User: A leucine juts from a loop between two strands of my target, the IrrE N-terminal-like domain-containing protein, and a 74-residue minibinder is modelled against it. What surrounds that leucine?

Target: MGYYTTAEIVKIVNKLIDRCGTRDPYKVAKELGINVIYRNFDKQRGAYKVILKNRFVFLKNGMHPVVEQIVLWHEIGHDILHRQEAVAVGGFKEFNIFDMRENRMEYEANIFASQASLPDDTILEYIENGYDIQQIARAMCSDINLIALKVDTLIAQGYQLRKQEHQNDFLKYSKKI

Starting binder: QKPYDNRMTLKEFARKLAREFRERLGGEPAEARAILSGLARLADSISDDFGSTPAQDAELDRLVAALDDYARRQ

Backbone model:
Amino acid sequence: MGYYTTAEIVKIVNKLIDRCGTRDPYKVAKELGINVIYRNFDKQRGAYKVILKNRFVFLKNGMHPVVEQIVLWHEIGHDILHRQEAVAVGGFKEFNIFDMRENRMEYEANIFASQASLPDDTILEYIENGYDIQQIARAMCSDINLIALKVDTLIAQGYQLRKQEHQNDFLKYSKKI
Amino acid sequence: QKPYDNRMTLKEFARKLAREFRERLGGEPAEARAILSGLARLADSISDDFGSTPAQDAELDRLVAALDDYARRQ
Repeated sequence: MGYYTTAEIVKIVNKLIDRCGTRDPYKVAKELGINVIYRNFDKQRGAYKVILKNRFVFLKNGMHPVVEQIVLWHEIGHDILHRQEAVAVGGFKEFNIFDMRENRMEYEANIFASQASLPDDTILEYIENGYDIQQIARAMCSDINLIALKVDTLIAQGYQLRKQEHQNDFLKYSKKI
Repeated sequence: QKPYDNRMTLKEFARKLAREFRERLGGEPAEARAILSGLARLADSISDDFGSTPAQDAELDRLVAALDDYARRQ
């Protein structure tokens, strides 16, 4: 079983978005036939599970809407990229989606979420205007770790971009492509 | 009209699992009946207004695990 490259994930996401005509993860989940269920989790934010050939995403009640959309995109990523692995291990649970230490599939799901939620043109415009990843995250009401991953996807697509000032530990563990 | 019309309550989820499980098993051996009965009782116990309690969430997790294990053995 091989892993996906960043370039492969980018192509998969772009095709999905083109087919669905939207970056609204709730509409994409509906298009894909994924059942979205809200749970009263304490520390857990989400989960992906296949039960009786039905695909389920579980989301914590009461998350900030931006966080919820990022978590939902991450779980959609598992549905597209890791469904067979989810069946084999009984699903995936998410406490901190950016804690990807020694977990390639979590990194892949985050690349998926980054590409799906952050349009290339929008991020490139911010970069051209001199924004760093912290400024972009604030401007877009997104997560700084997701913006950092988005920059990685753009570099993988061949854009000549400078390394951003912010660093984080999940990139250190996940940069093995 | 609710936004994000693809969402499912925990009560609806428990009922869906009970229905799907019954249909896929063909018969109802004692273990399957216990799981189905547990899912139905759990669904009935969950408040429409306040949602599930931690104890109900834990019971759902146990029933889903039992269902998964039973289905894999078939």

Expert: That is target L52. Beside it lie strands bearing the hydrophobic I37, I51, F56 and F58, bordered by the positively charged R39 and K49. Every structure and binding effect I describe is computed, not measured. Each trial is compared with the template, meaning the best design so far.

User: What does Y4W do?

Expert: Binder Y4, in the N-terminal loop, rests against target Y26. The change is predicted to be neutral, so the template stays. Tryptophan only grazes target K30, and binder N6 loses its hydrogen bond to the Y26 backbone. The larger ring apparently offers no advantage.

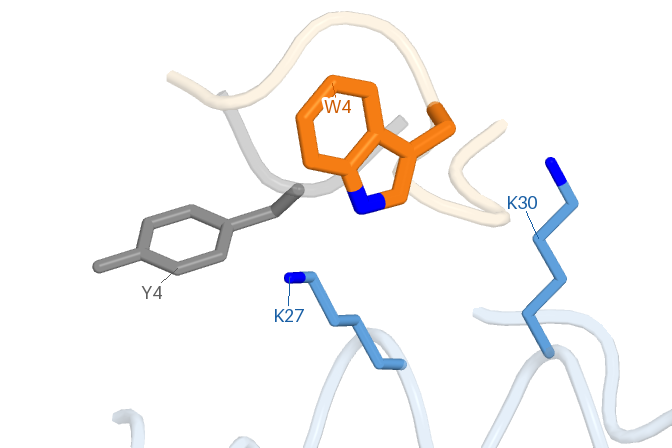
Y4W near target K27 and K30, with the old binder overlaid on the new pose, the old side chain gray, the new one orange and target residues blue. In every panel, a dashed line is a polar contact in that particular model; the text follows the consensus of the predictions, so the two can differ.

User: And M8L+D57R?

Expert: Loop residue M8 lies against target N35 and I37 and pairs its backbone with V36, while D57 in binder helix 3 brushes target R39 and N40. This variant is a poorer predicted binder and is dropped. No reliable pose emerges. An arginine near R39 might be repelled, but this trial cannot separate the changes.

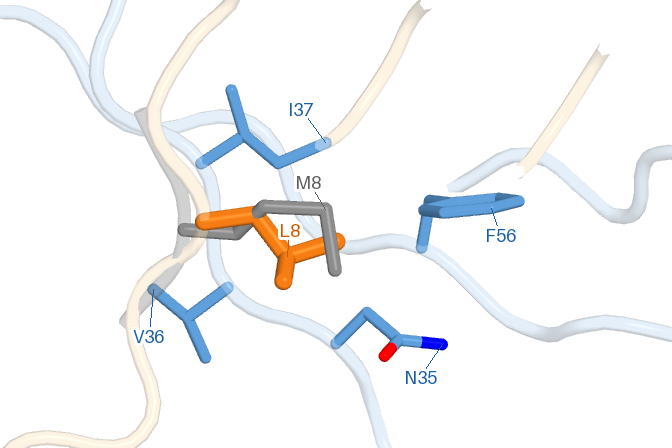
M8L with target N35, V36, I37 and F56.

User: How about D5I+L60K?

Expert: Binder D5 in the loop lightly touches target K30, as L60 in helix 3 does target R39. Together the changes are predicted to be strongly deleterious and are discarded. The binder's placement is uncertain. Removing an acid near K30 or adding a positive charge near R39 could be responsible.

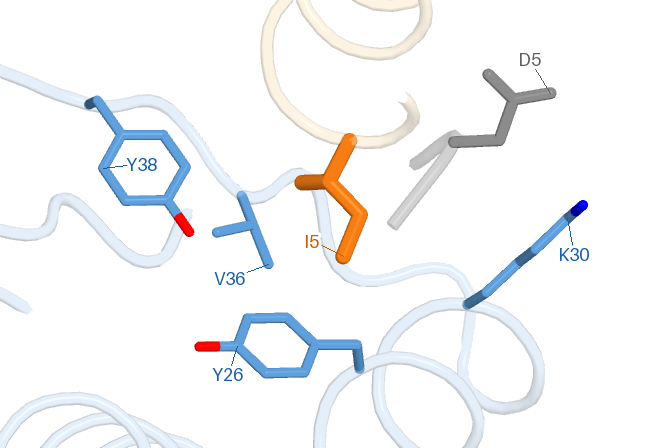
D5I with target Y26, K30, V36 and Y38.

User: What happens with E20Q?

Expert: E20, in binder helix 1, has only glancing contact with target L52 and N54. The variant is expected to be a weaker binder, so glutamate stays. There is no trustworthy pose, and therefore no contacts to explain why.

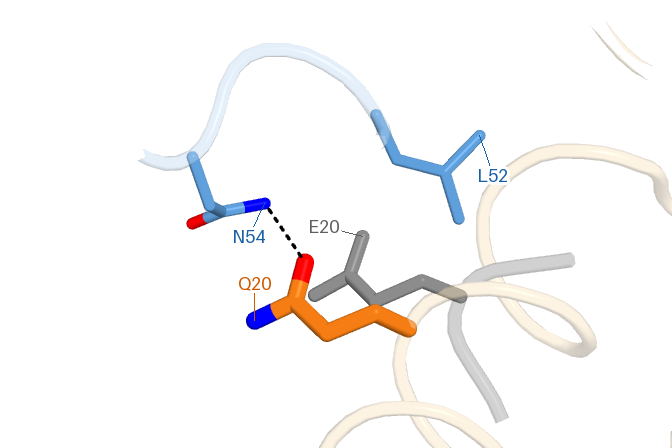
E20Q beside target L52 and N54.

User: What about D68I?

Expert: D68 in binder helix 3 forms a salt bridge with target K49. Replacing it is predicted to be neutral, leaving the template as it is. Isoleucine leans on target I51 instead, so a hydrophobic contact may offset the lost charge pair.

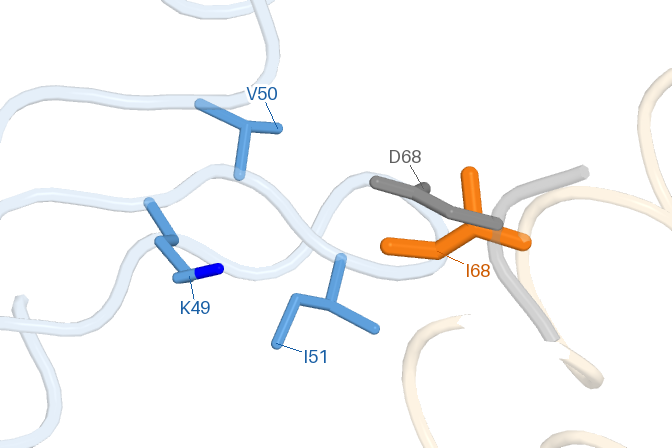
D68I with target K49, V50 and I51.

User: And R7V?

Expert: Binder R7, in the loop, lies against target Y38. The variant is a better predicted binder and becomes the template. Valine touches both Y26 and Y38 of the target. Binder D5 gains a salt bridge with target K30, and binder N6 trades its hydrogen bond to the Y26 backbone for bonds to the backbones of target I34 and V36. Valine favors an extended chain, which probably helps the loop line up along the target strand.

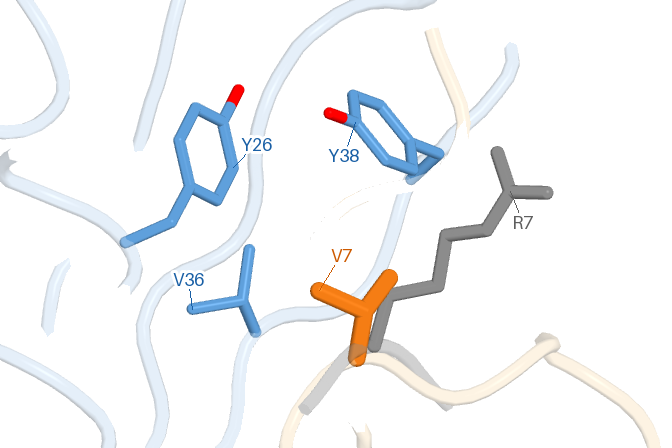
R7V with target Y26, V36 and Y38.

User: What does D5W+T9M do?

Expert: Binder D5 now pairs with target K30, and T9 in the same loop skims target I37. The combination is expected to be a much weaker binder and is not kept. Its pose is unresolved. Losing the salt bridge or crowding the loop could contribute, though neither change is tested alone.

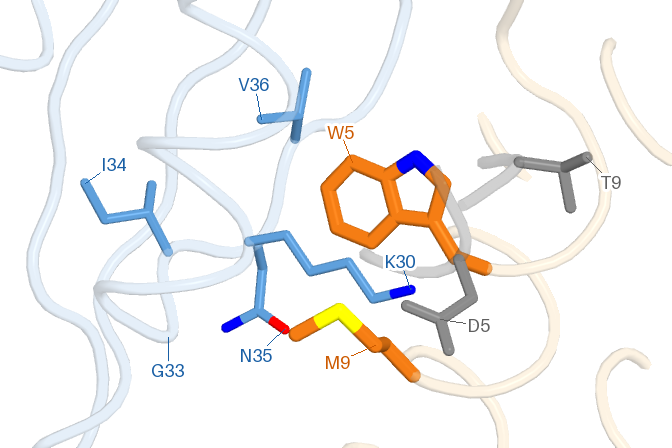
D5W+T9M with target K30, G33, I34, N35 and V36.

User: How does M8A fare?

Expert: Binder M8 contacts target N35 and I37, with a backbone hydrogen bond to V36. The change is predicted to be beneficial and joins the template. Alanine gives up the side-chain packing, but its backbone bonds to both V36 and Y38 of the target. Shedding a long, flexible side chain may let the backbones pair more closely.

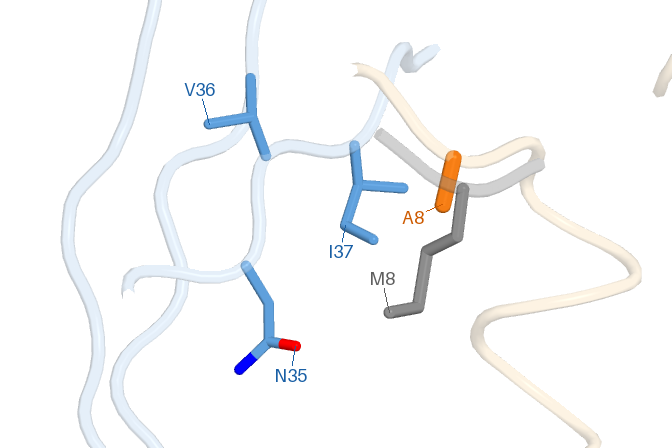
M8A with target N35, V36 and I37.

User: And R24Q+L67I?

Expert: R24 in binder helix 1 hydrogen bonds to the target L52 backbone and lies against L52 and K53, close to the lysine's positive charge. L67 in binder helix 3 also touches L52. This pair gives a better predicted binder, and both changes carry forward. Q24 keeps the hydrogen bond, and both new residues contact L52. Binder V64 gains contact with target I51, while binder S52 loses a hydrogen bond to target N40. Relief of charge repulsion is a plausible reason, but I67 may also contribute.

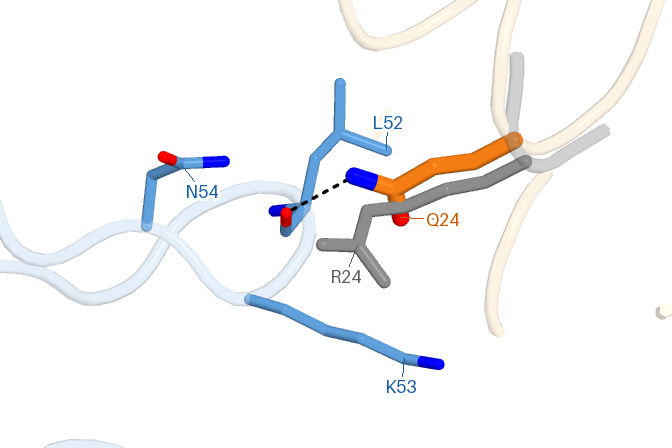
R24Q with target L52, K53 and N54.

User: What about L60E?

Expert: Binder L60 now sits against target R39. The result is a far poorer predicted binder, so leucine stays. Glutamate does form a salt bridge with R39, but the pose shifts. Binder A8 and S52 lose backbone hydrogen bonds to target Y38 and N40, respectively, and binder K16 leaves target F56. This position probably needs nonpolar packing more than a matching charge.

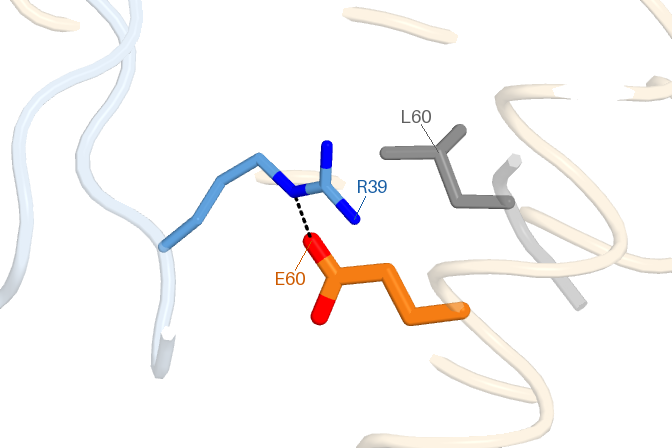
L60E beside target R39.

User: What happens with Q1A?

Expert: Q1, at the binder's tip, scarcely reaches target E68. The change is predicted to be neutral and is not adopted. Alanine has no consistent target contact, suggesting that this end contributes little.

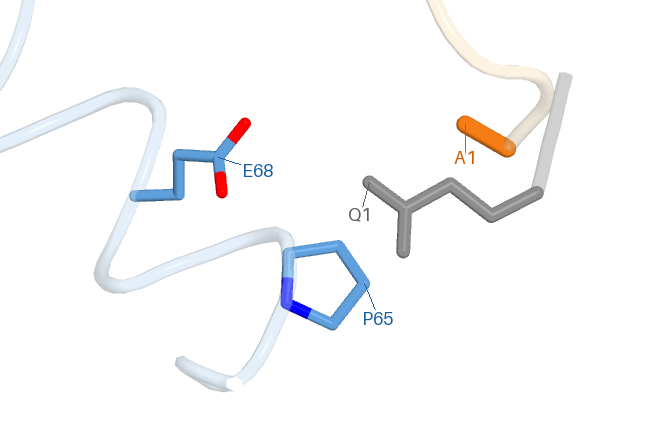
Q1A near target P65 and E68.

User: And K16F+E20K?

Expert: In binder helix 1, K16 contacts target N35 and F56, while E20 now touches target L52 and N54 and hydrogen bonds to N54. The variant is expected to bind about as well, and the template holds. F16 meets N54 and F56, K20 retains only L52, and binder F13 loses target I51. New aromatic packing might balance those losses, but the separate effects are unknown.

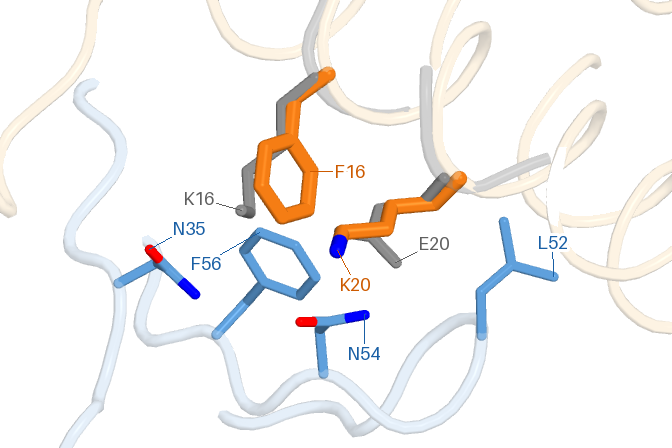
K16F+E20K with target N35, L52, N54 and F56.

User: How about Q24V?

Expert: Binder Q24 rests on target L52 and hydrogen bonds to its backbone. Valine is predicted to be strongly deleterious, so glutamine remains. V24 makes no lasting target contact, and binder E20 also loses L52. Arginine and glutamine can both reach out and donate a hydrogen bond, which is probably what this position requires.

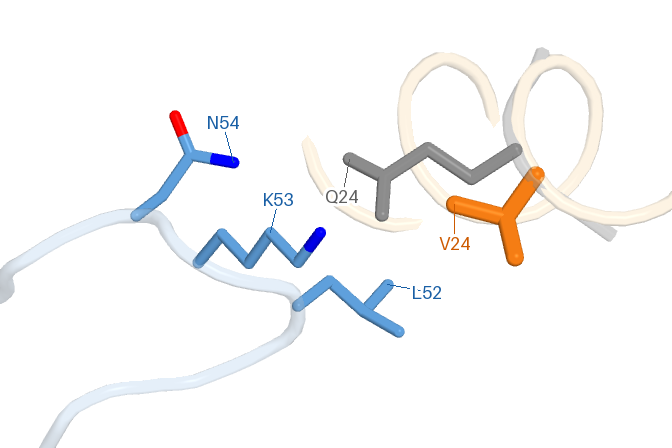
Q24V with target L52, K53 and N54.

User: What does V64L do?

Expert: V64 in binder helix 3 nestles against target K49 and I51. The variant is expected to be a weaker binder and is set aside. Leucine keeps only I51, while binder F13 loses target I51 and binder L17 loses target F56. The longer side chain may prop helix 1 away from the hydrophobic patch.

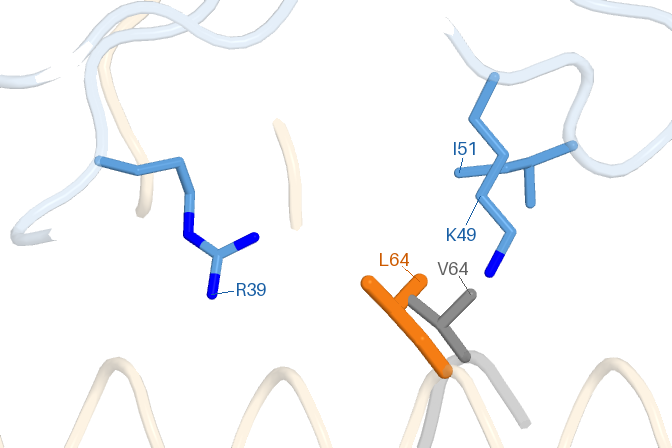
V64L with target R39, K49 and I51.

User: And A8L?

Expert: Binder A8 holds target V36 and Y38 through backbone hydrogen bonds. Leucine is predicted to be beneficial and enters the template. It keeps the V36 bond, gives up the Y38 bond and covers target N35 and I37, while binder S52 regains its hydrogen bond to target N40. Methionine had the same partners, so contacts alone don't explain the order, though leucine may pack with less flexibility to lose. This also points to D57R as the likely liability in M8L+D57R, although the template differs.

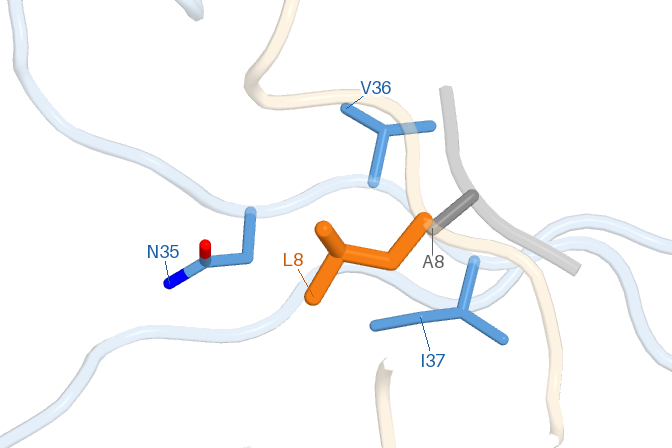
A8L with target N35, V36 and I37.

User: What about V64R?

Expert: Binder V64 still contacts target K49 and I51. Arginine makes a far poorer predicted binder and is rejected. It reaches target F58 but sits near the positive R39 and K49. Binder D57 gains a hydrogen bond to target N40, yet binder F13, L17 and F21 lose target I51, F56 and L52, respectively. Repulsion probably compounds the crowding suggested by V64L.

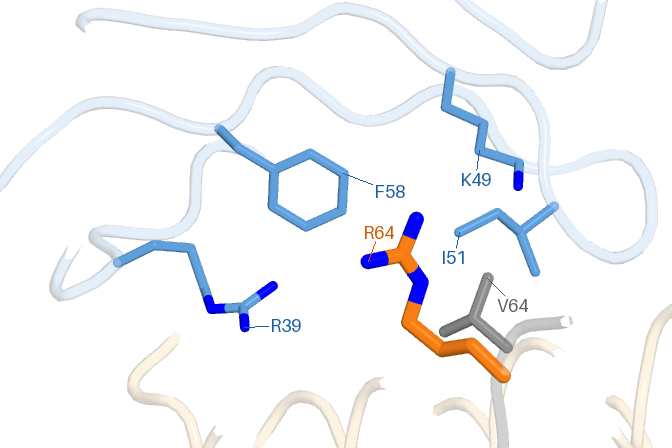
V64R with target R39, K49, I51 and F58.

User: Which design comes out on top?

Expert: The one carrying R7V+M8L+R24Q+L67I. It is a far better predicted binder than the start, and its interface is modelled with confidence.

Its sequence: QKPYDNVLTLKEFARKLAREFREQLGGEPAEARAILSGLARLADSISDDFGSTPAQDAELDRLVAAIDDYARRQ

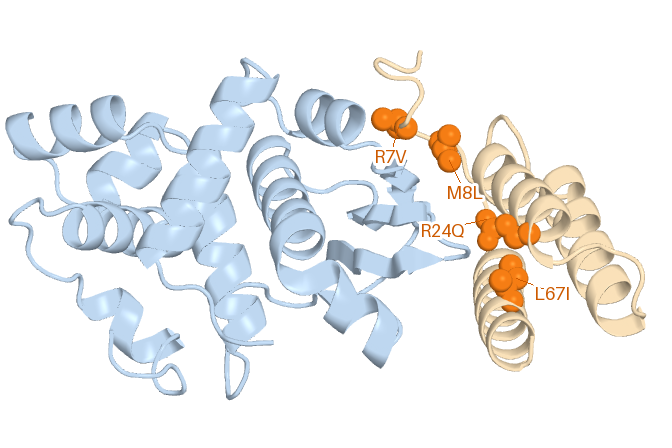
The whole final complex, with the target pale blue, the binder pale orange and side chains that differ from the start as orange spheres.

User: What does this target want from a binder?

Expert: The predictions favor a binder loop that pairs its backbone with the target strand at V36. Valine suits binder position 7, against target Y38, and leucine suits position 8, over target N35 and I37, with binder D5 meeting target K30.

At the center, binder F13 and L17 cover the target's hydrophobic strands, and F21 and I67 meet target L52. Those roles rest on modelled contacts, since none is changed alone. Binder position 64 does best with compact valine, position 60 with nonpolar leucine, and position 24 with a long hydrogen-bond donor, possibly best uncharged, that reaches the L52 backbone. Binder D61 and D68 pair with target R39 and K49, although position 68 also accepts isoleucine.

The predictions disfavor extra bulk or positive charge at binder position 64, a short nonpolar residue at 24, glutamine at 20, and charge at 60, even when it makes a salt bridge.